The target is a DUF1064 domain-containing protein from Alphaproteobacteria.

Target sequence: MAGDKRRVRGTKKTAVGGITFDSKREAERWGQLKFLEQGGEIRNLQRQVPVGLVGWGGPILTPTGRPMKAVIDFVYEDKRLNWATVYEDAKGHETDVSKMKRAILSAQGIEVVLS

Starting nanobody, numbered sequentially along the chain: EVQLQASGGGLVQAGGSLRLSCAASGRTSSTVIMAWFRQAPGKEREFVTAINLGGDTLSYTDSVKGRFTISRDNAKNTVYLEMNSLKPEDTAVYYCATAGKVPIRYLVNPEAYDYWGQGTQVTVSS

Predicted structure:
């Protein structure tokens, strides 16, 4: 059966280790971080971590009254930083919304590392 | 333009608990990072823990991890240090400190903090 089987555009990406990633860069960075965790250089590695956005008056809310959040690609503790918590995004190119959320996080004391 | 008042110290037996408070007044933009340091007799001032405006703990020094908990109440501009399972080695003057911004690589460095409280004495007897 000689079929005209073309791949449909937008086919879901196959994940590494059962995790579906938003980009090749995110998947590659996850692998690097897992290697560092196995080697004891970082610990408590998490991915896709919601962090509440806060201002002077408390949590910043959506128009419907729900806490507004930024989802951080990776959060972990780093041995070289006395196990301080690192917040890291794998994306190299930012949208206006992501720049705004990163600025809010900076103002509340979270400096997101871009990798 | 920020004043910090540390309190809650005292004498306690080993294995006991204390809760320290650090109340901040003045410019809130200068209290984004709040930290506890301590200084034992004959030793240099050392980092204990820090917390950001969102209530996220930034680090604990290894000697206190699992025994001490930092938290903050932004409505009161107050940060707390709950100290459990106290040891004689925890005996020190505890200082709170704050800054509007602290690069993570300087988190444990006293020089990175702009405002300091006068400290509160914690003494743990064996």
């Amino acid at each position: 059966m000689a079929g005209d089987k073309r791949r449909v555009r937008g086919t879901k990406k196959t994940a590494v280790g059962g995790i579906t990633f938003d980009s090749k860069r995110e998947a590659e960075r996850w692998g690097q971080l897992k290697f560092l965790e196995q080697g004891g250089e970082i610990r408590n590695l998490q991915r896709q971590v919601p962090v509440g956005l806060v201002g002077w008056g408390g949590p910043i809310l959506t128009p419907t009254g729900r806490p507004m959040k930024a989802v951080i690609d990776f959060v972990y503790e780093d041995k070289r930083l006395n196990w301080a918590t690192v917040y890291e995004d794998a994306k190299g190119h930012e949208t206006d919304v992501s720049k705004m959320k990163r600025a809010i996080l900076s103002a509340q004391g979270i400096e997101v590392v871009l990798s | 333009e920020v004043q910090l008042q540390a309190s809650g110290g005292g004498l306690v037996q080993a294995g006991g608990s204390l809760r320290l408070s650090c109340a901040a007044s003045g410019r809130t933009s200068s209290t984004v990072i709040m930290a506890w340091f301590r200084q034992a007799p004959g030793k240099e001032r050392e980092f204990v823990t820090a917390i950001n405006l969102g209530g996220d703990t930034l680090s604990y020094t290894d000697s206190v991890k699992g025994r001490f908990t930092i938290s903050r109440d932004n409505a009161k501009n107050t940060v707390y240090l709950e100290m459990n399972s106290l040891k004689p080695e925890d005996t020190a003057v505890y200082y709170c400190a704050t800054a509007g911004k602290v690069p993570i690589r300087y988190l444990v460095n006293p020089e990175a903090y702009d405002y300091w409280g006068q400290g509160t004495q914690v003494t743990v007897s064996s």

All structures and outcomes here are computed by a structure prediction model rather than measured, and real binding may differ.

## Design 1: S59R, I104S

Swapping S59R in CDR2 and I104S in CDR3 is strongly disfavored by the calculation. In the starting nanobody, Ser59 hydrogen-bonds to the backbone of target Asn82 and rests on Ala84, while Ile104 covers target Leu81 and Ala84. The variant cannot be placed reliably. Arginine may crowd this patch and serine may leave it exposed, but the effects are not separated. The starting nanobody remains the parent, the best design so far.

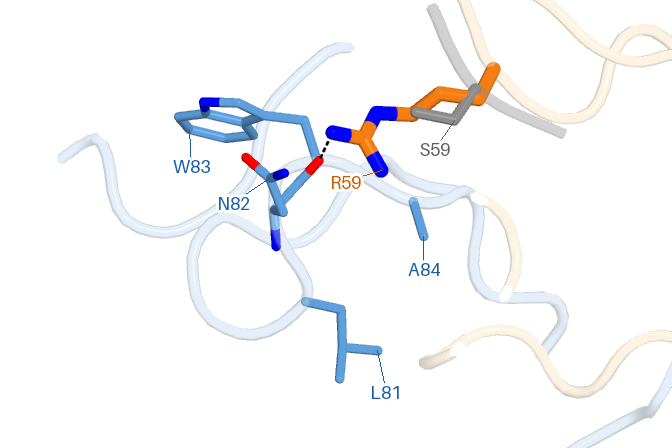
S59R near target Leu81, Asn82, Trp83 and Ala84, with the old side chain gray, the new one orange and target residues blue. In every panel, a dashed line is a polar contact in that particular model; the text follows the consensus of the predictions, so the two can differ.

## Design 2: T31G, D56N, T57V

The calculation favors T31G in CDR1 combined with D56N and T57V in CDR2. Thr31 has no stable contact, whereas Gly31 grazes target Trp56. Asn56 keeps the aspartate's light contact with target Tyr87 and Ile110 and also brushes Val51 and Gln108. Val57, like the threonine, only skims target Thr85. Removing a charge beside largely nonpolar residues may help, though no single swap can be credited. All three are carried forward.

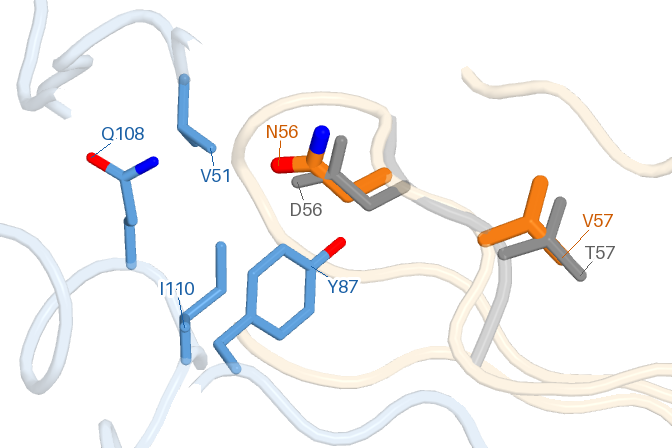
D56N and T57V with target Val51, Tyr87, Gln108 and Ile110.

## Design 3: G54L

G54L, in CDR2, is heavily disfavored. The parent's Gly54 lies in slight contact with target Val54 and Gln108, and with leucine the model finds no dependable binding mode. There may be no room for a side chain here, or the loop may need a backbone conformation that glycine adopts most easily.

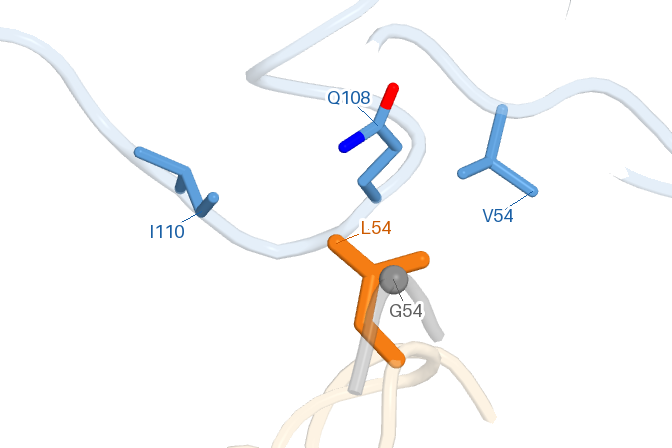
G54L beside target Val54, Gln108 and Ile110.

## Design 4: G31M, V32M, L53V

Together, G31M and V32M in CDR1 and L53V in CDR2 are disfavored by a wide margin. In the parent, Gly31 grazes target Trp56, and Val32 sits against Trp56 and Gln108. Leu53 contacts target Val54, Trp56 and Gln108 and forms a backbone-to-backbone hydrogen bond with Gln108. The variant's placement is uncertain. All three new side chains are hydrophobic, which suggests that shape matters here as well as nonpolar character.

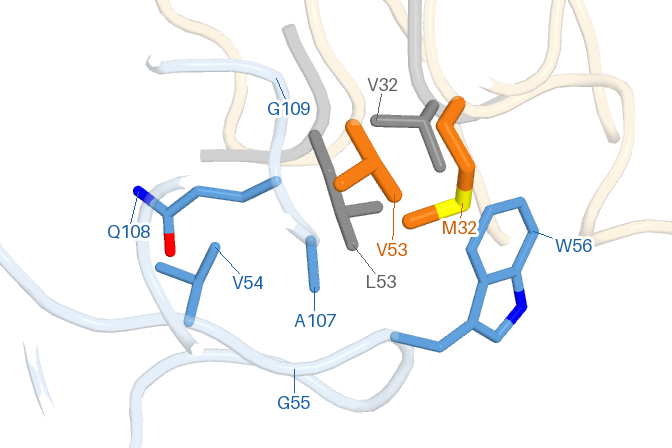
L53V and V32M near target Val54, Trp56 and Gln108.

## Design 5: S59G

The single CDR2 swap S59G is favored by the calculation. Ser59 rests on target Ala84, while Gly59 makes only glancing contact with Trp83, Ala84 and Thr85. Elsewhere, binder Asn52 gains a hydrogen bond to the backbone of target Gln108 and a contact with Ile110, and framework Asp62 settles against target Trp83. The salt bridge from binder Lys101 to target Glu111 is lost. Removing the side chain plausibly lets CDR2 seat better along the target strand. This design becomes the parent.

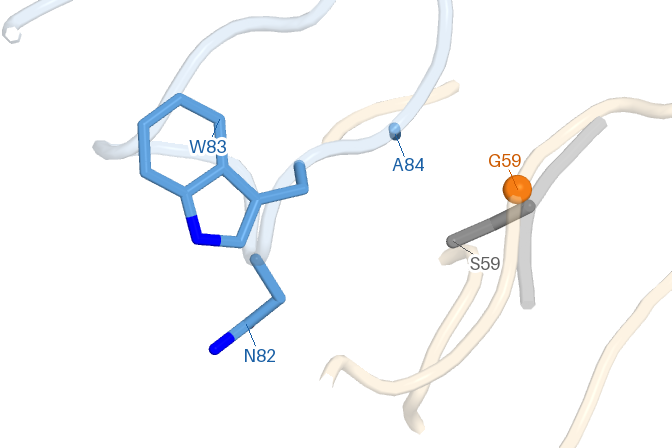
S59G alongside target Asn82, Trp83 and Ala84.

## Design 6: L53K, L58V

The CDR2 pair L53K and L58V is sharply disfavored. Both leucines form main-chain hydrogen bonds in the parent, Leu53 with target Gln108 and Leu58 with target Thr85. The variant yields no trustworthy complex. Lysine would put a charge against target Val54 and Trp56, and valine would branch close to the paired backbones, so either could be responsible.

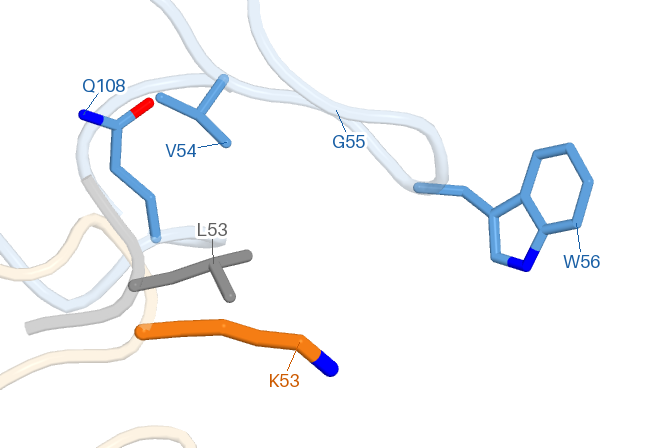
L53K near target Val54, Gly55, Trp56 and Gln108.

## Design 7: I33Y

The calculation strongly disfavors I33Y in CDR1. Ile33 lies against target Gly109, and tyrosine leaves the complex without a reliable arrangement. Because glycine has no side chain, the isoleucine meets the target's backbone directly, and a long, rigid ring probably does not fit that space.

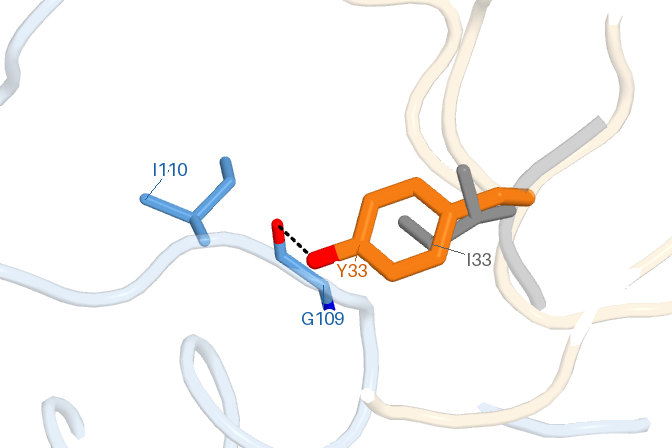
I33Y facing target Gly109 and Ile110.

## Design 8: L58M, L107Y

L58M in CDR2 with L107Y in CDR3 is favored. Met58 preserves the main-chain hydrogen bond with target Thr85. Where Leu107 only brushes target Ala84, Tyr107 lies against Asn82 and Ala84 and hydrogen-bonds to their backbone. Binder Val57 gains a backbone hydrogen bond to Thr85, and the salt bridge between binder Lys101 and target Glu111 returns. In exchange, binder Ile33 loosens from target Gly109, and Asn52 gives up its hydrogen bond to Gln108 and its contact with Ile110.

Tyrosine's ring and hydroxyl seem well suited to a patch with exposed backbone, although its contribution is not isolated from the methionine's. Both swaps pass into the new parent.

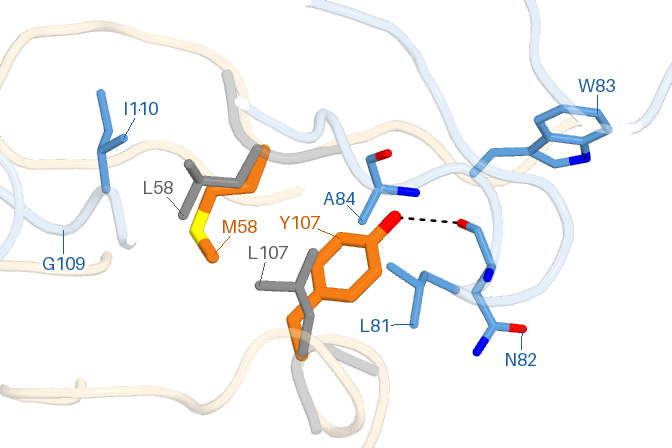
L107Y and L58M with target Asn82, Trp83, Ala84, Gly109 and Ile110.

## Design 9: G31F, G59L

With G31F in CDR1 and G59L in CDR2, the design is markedly disfavored. The parent's Gly31 just reaches target Trp56, and Gly59 just reaches target Trp83. Once both carry large side chains, the model cannot settle on a complex. Light contact need not mean spare room, and either glycine may be allowing a close approach.

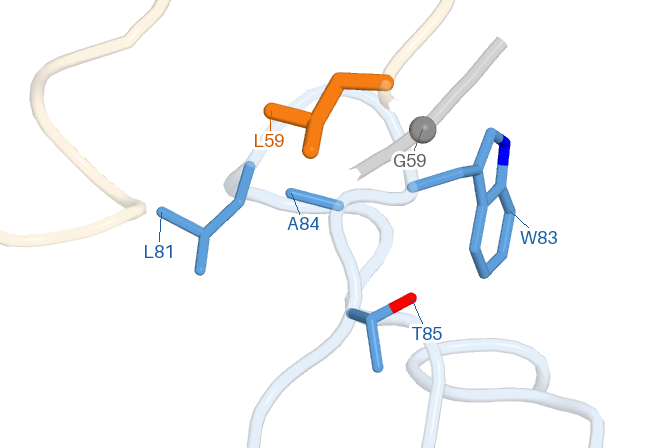
G59L near target Leu81, Trp83, Ala84 and Thr85.

## Design 10: N52M, I104P, Y107S

Combining N52M in CDR2 with I104P and Y107S in CDR3 is strongly disfavored by the calculation. In the parent, Asn52 contacts target Gly109, Ile104 covers Leu81 and Ala84, and Tyr107 engages Asn82 and Ala84. No credible placement emerges for the variant. Serine lacks tyrosine's reach, proline may distort CDR3 and methionine removes a polar amide, leaving several possible causes.

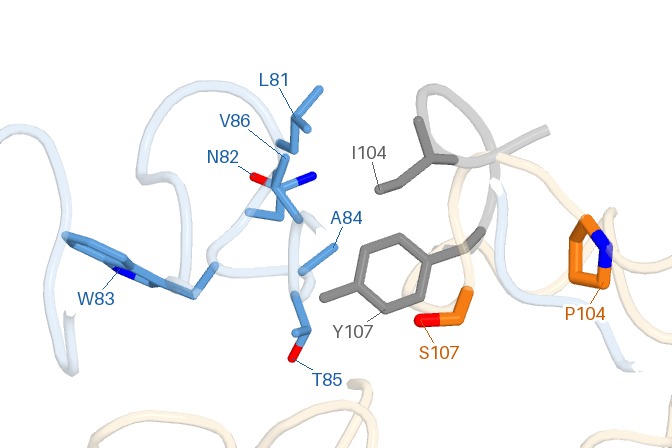
Y107S and I104P near target Leu81, Asn82, Trp83 and Ala84.

## Design 11: S29L, I33L

The calculation heavily disfavors the CDR1 swaps S29L and I33L. The parent's Ser29 and Ile33 make only marginal contact with target Trp56 and Gly109, respectively, yet the variant cannot be positioned with confidence. These contacts do not explain so large an effect, which might instead arise from a change in loop shape.

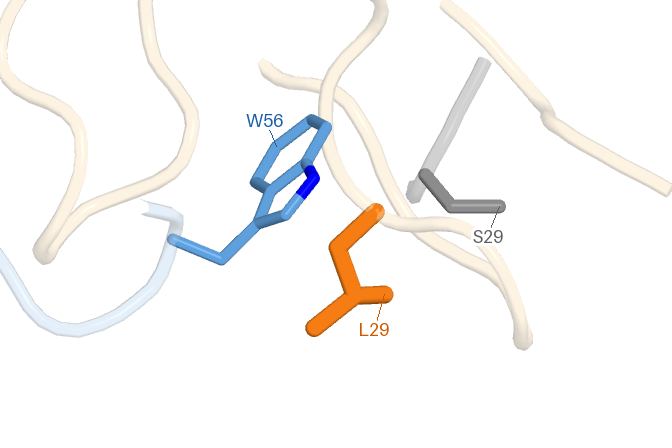
S29L near target Trp56, with the variant superimposed on the parent's pose.

## Design 12: V57E, Y107I

V57E in CDR2 plus Y107I in CDR3 is greatly disfavored. Glu57 loses the valine's backbone hydrogen bond to target Thr85 and now only skims that residue. Ile107 merely brushes target Ala84, without the tyrosine's packing or its hydrogen bonds to Asn82 and Ala84. Binder Asp62 gains contact with target Trp83, which evidently does not compensate. Both swaps appear to loosen the hold on the same stretch of target.

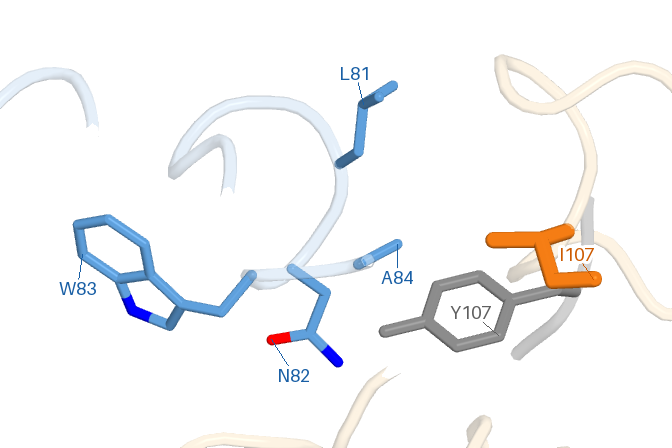
Y107I beside target Leu81, Asn82, Trp83 and Ala84.

## Design 13: G59I, Y107S, V108N

The set of G59I in CDR2 and Y107S and V108N in CDR3 is disfavored by a large margin. Ile59 grazes target Thr85 where the glycine grazes Trp83, and Ser107 retains just a faint contact with Ala84. Asn108 keeps the valine's contact with target Asn82, hydrogen-bonds to its backbone and also reaches Ala84.

The nanobody shifts on the target. Its Asn52 and Asn56 gain hydrogen bonds to the backbone of target Gln108 and Gly52, respectively, and its Val57 meets Ile110. However, binder Val32 leaves target Trp56 and Gln108, and Asn52 leaves Gly109. The new hydrogen bonds apparently cannot offset the lost tyrosine contacts and packing.

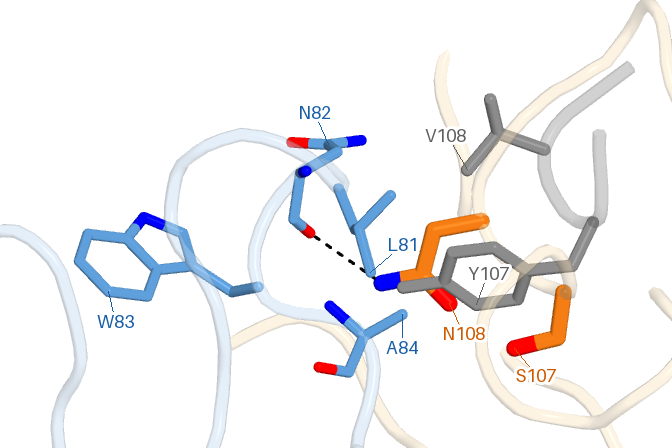
V108N and Y107S with target Leu81, Asn82, Trp83 and Ala84.

## Design 14: V32L, I33Y, L53K

The calculation sharply disfavors V32L and I33Y in CDR1 together with L53K in CDR2. The parent's Val32 and Leu53 share the surface of target Trp56 and Gln108, while Ile33 lightly meets Gly109. The variant has no well-defined binding mode. I33Y, strongly disfavored alone in an earlier parent, could be enough to explain this, so little is learned about the other swaps.

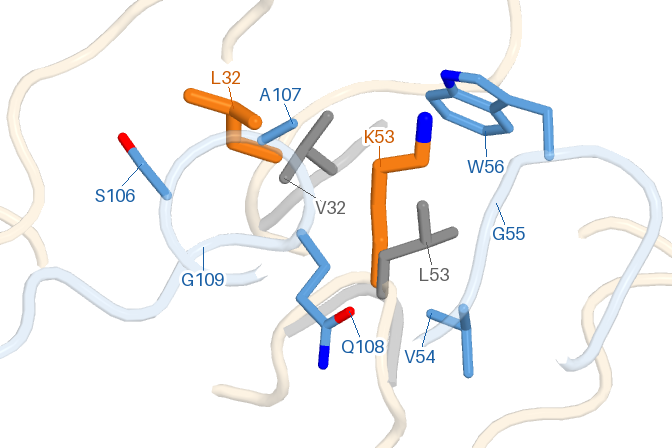
L53K and V32L near target Val54, Trp56, Gln108 and Gly109, with the variant superimposed on the parent's pose.

## Design 15: Y106L

Y106L, in CDR3, is neither favored nor disfavored to any appreciable degree. Neither tyrosine nor leucine makes lasting contact with the target here, which probably explains the tolerance. The parent keeps Tyr106.

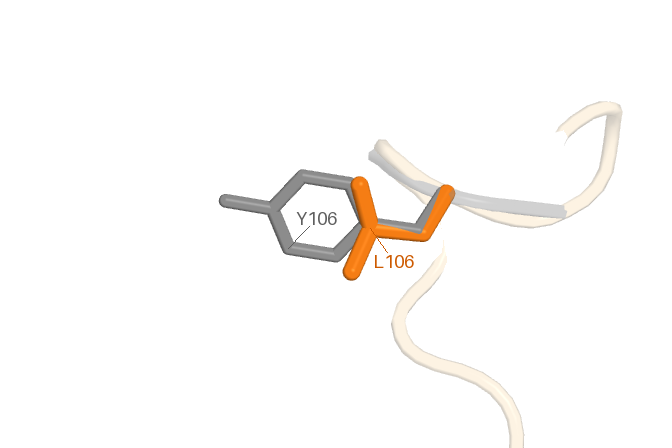
Y106L, with no target residue close enough to be drawn.

## Design 16: G31A, R105I, Y107W

G31A in CDR1, with R105I and Y107W in CDR3, is strongly disfavored. Ala31 and Ile105 keep their predecessors' light contacts with target Trp56 and Leu81, respectively. Trp107 still lies against target Asn82 and Ala84, but hydrogen-bonds to the backbone of Leu81 instead of theirs. Binder Val32 also loses its packing against Trp56. An aromatic ring at 107 may not suffice without tyrosine's hydrogen-bond geometry, though the other swaps could equally be responsible.

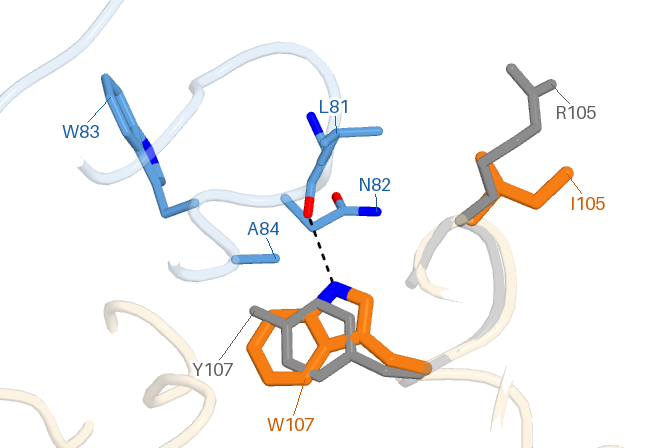
Y107W and R105I near target Leu81, Asn82, Trp83 and Ala84.

## The resulting nanobody

Design 8 is the best overall. It carries T31G, D56N, T57V, L58M, S59G and L107Y, is strongly favored over the starting nanobody, and has a confidently predicted interface.

Final sequence: EVQLQASGGGLVQAGGSLRLSCAASGRTSSGVIMAWFRQAPGKEREFVTAINLGGNVMGYTDSVKGRFTISRDNAKNTVYLEMNSLKPEDTAVYYCATAGKVPIRYYVNPEAYDYWGQGTQVTVSS

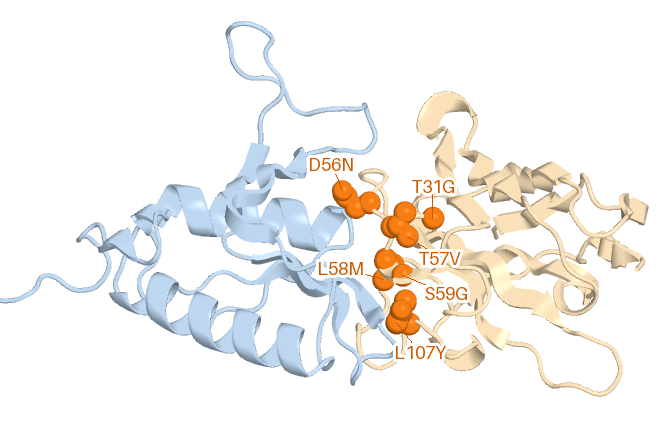
The whole final complex, with the target pale blue, the binder pale orange and side chains that differ from the start as orange spheres.

## What the target asks of a binder

The predictions favor a CDR2 that runs close to the target strand, with the backbones of Val57 and Met58 hydrogen-bonded to target Thr85 and glycine at binder position 59. Next to it, target Leu81, Asn82 and Ala84 are best covered by nonpolar Ile104 and Val108 and by Tyr107, which both packs and bonds to the backbone.

Around target Val54, Trp56 and Gln108, the preferred residues are aliphatic Val32 and Leu53, the latter also pairing with the Gln108 backbone. Neutral, polar Asn52 and Asn56 lie against target Gly109 and Ile110. Salt bridges join binder Asp62 to target Arg43, Lys65 to Glu77 and Lys101 to Glu111, although Lys65 also sits near the like-charged Arg43. Asp62 additionally hydrogen-bonds to target Trp83.

The clearest swaps to avoid, each disfavored alone, are leucine at binder position 54 and tyrosine at 33. Evidence from combined swaps also argues against enlarging Gly31 or Gly59, placing a charge at 53 or 57, and replacing Val32, Ile104 or Tyr107. Overall, the predictions favor small residues where the chains approach closely and well-fitted side chains on the nonpolar patches.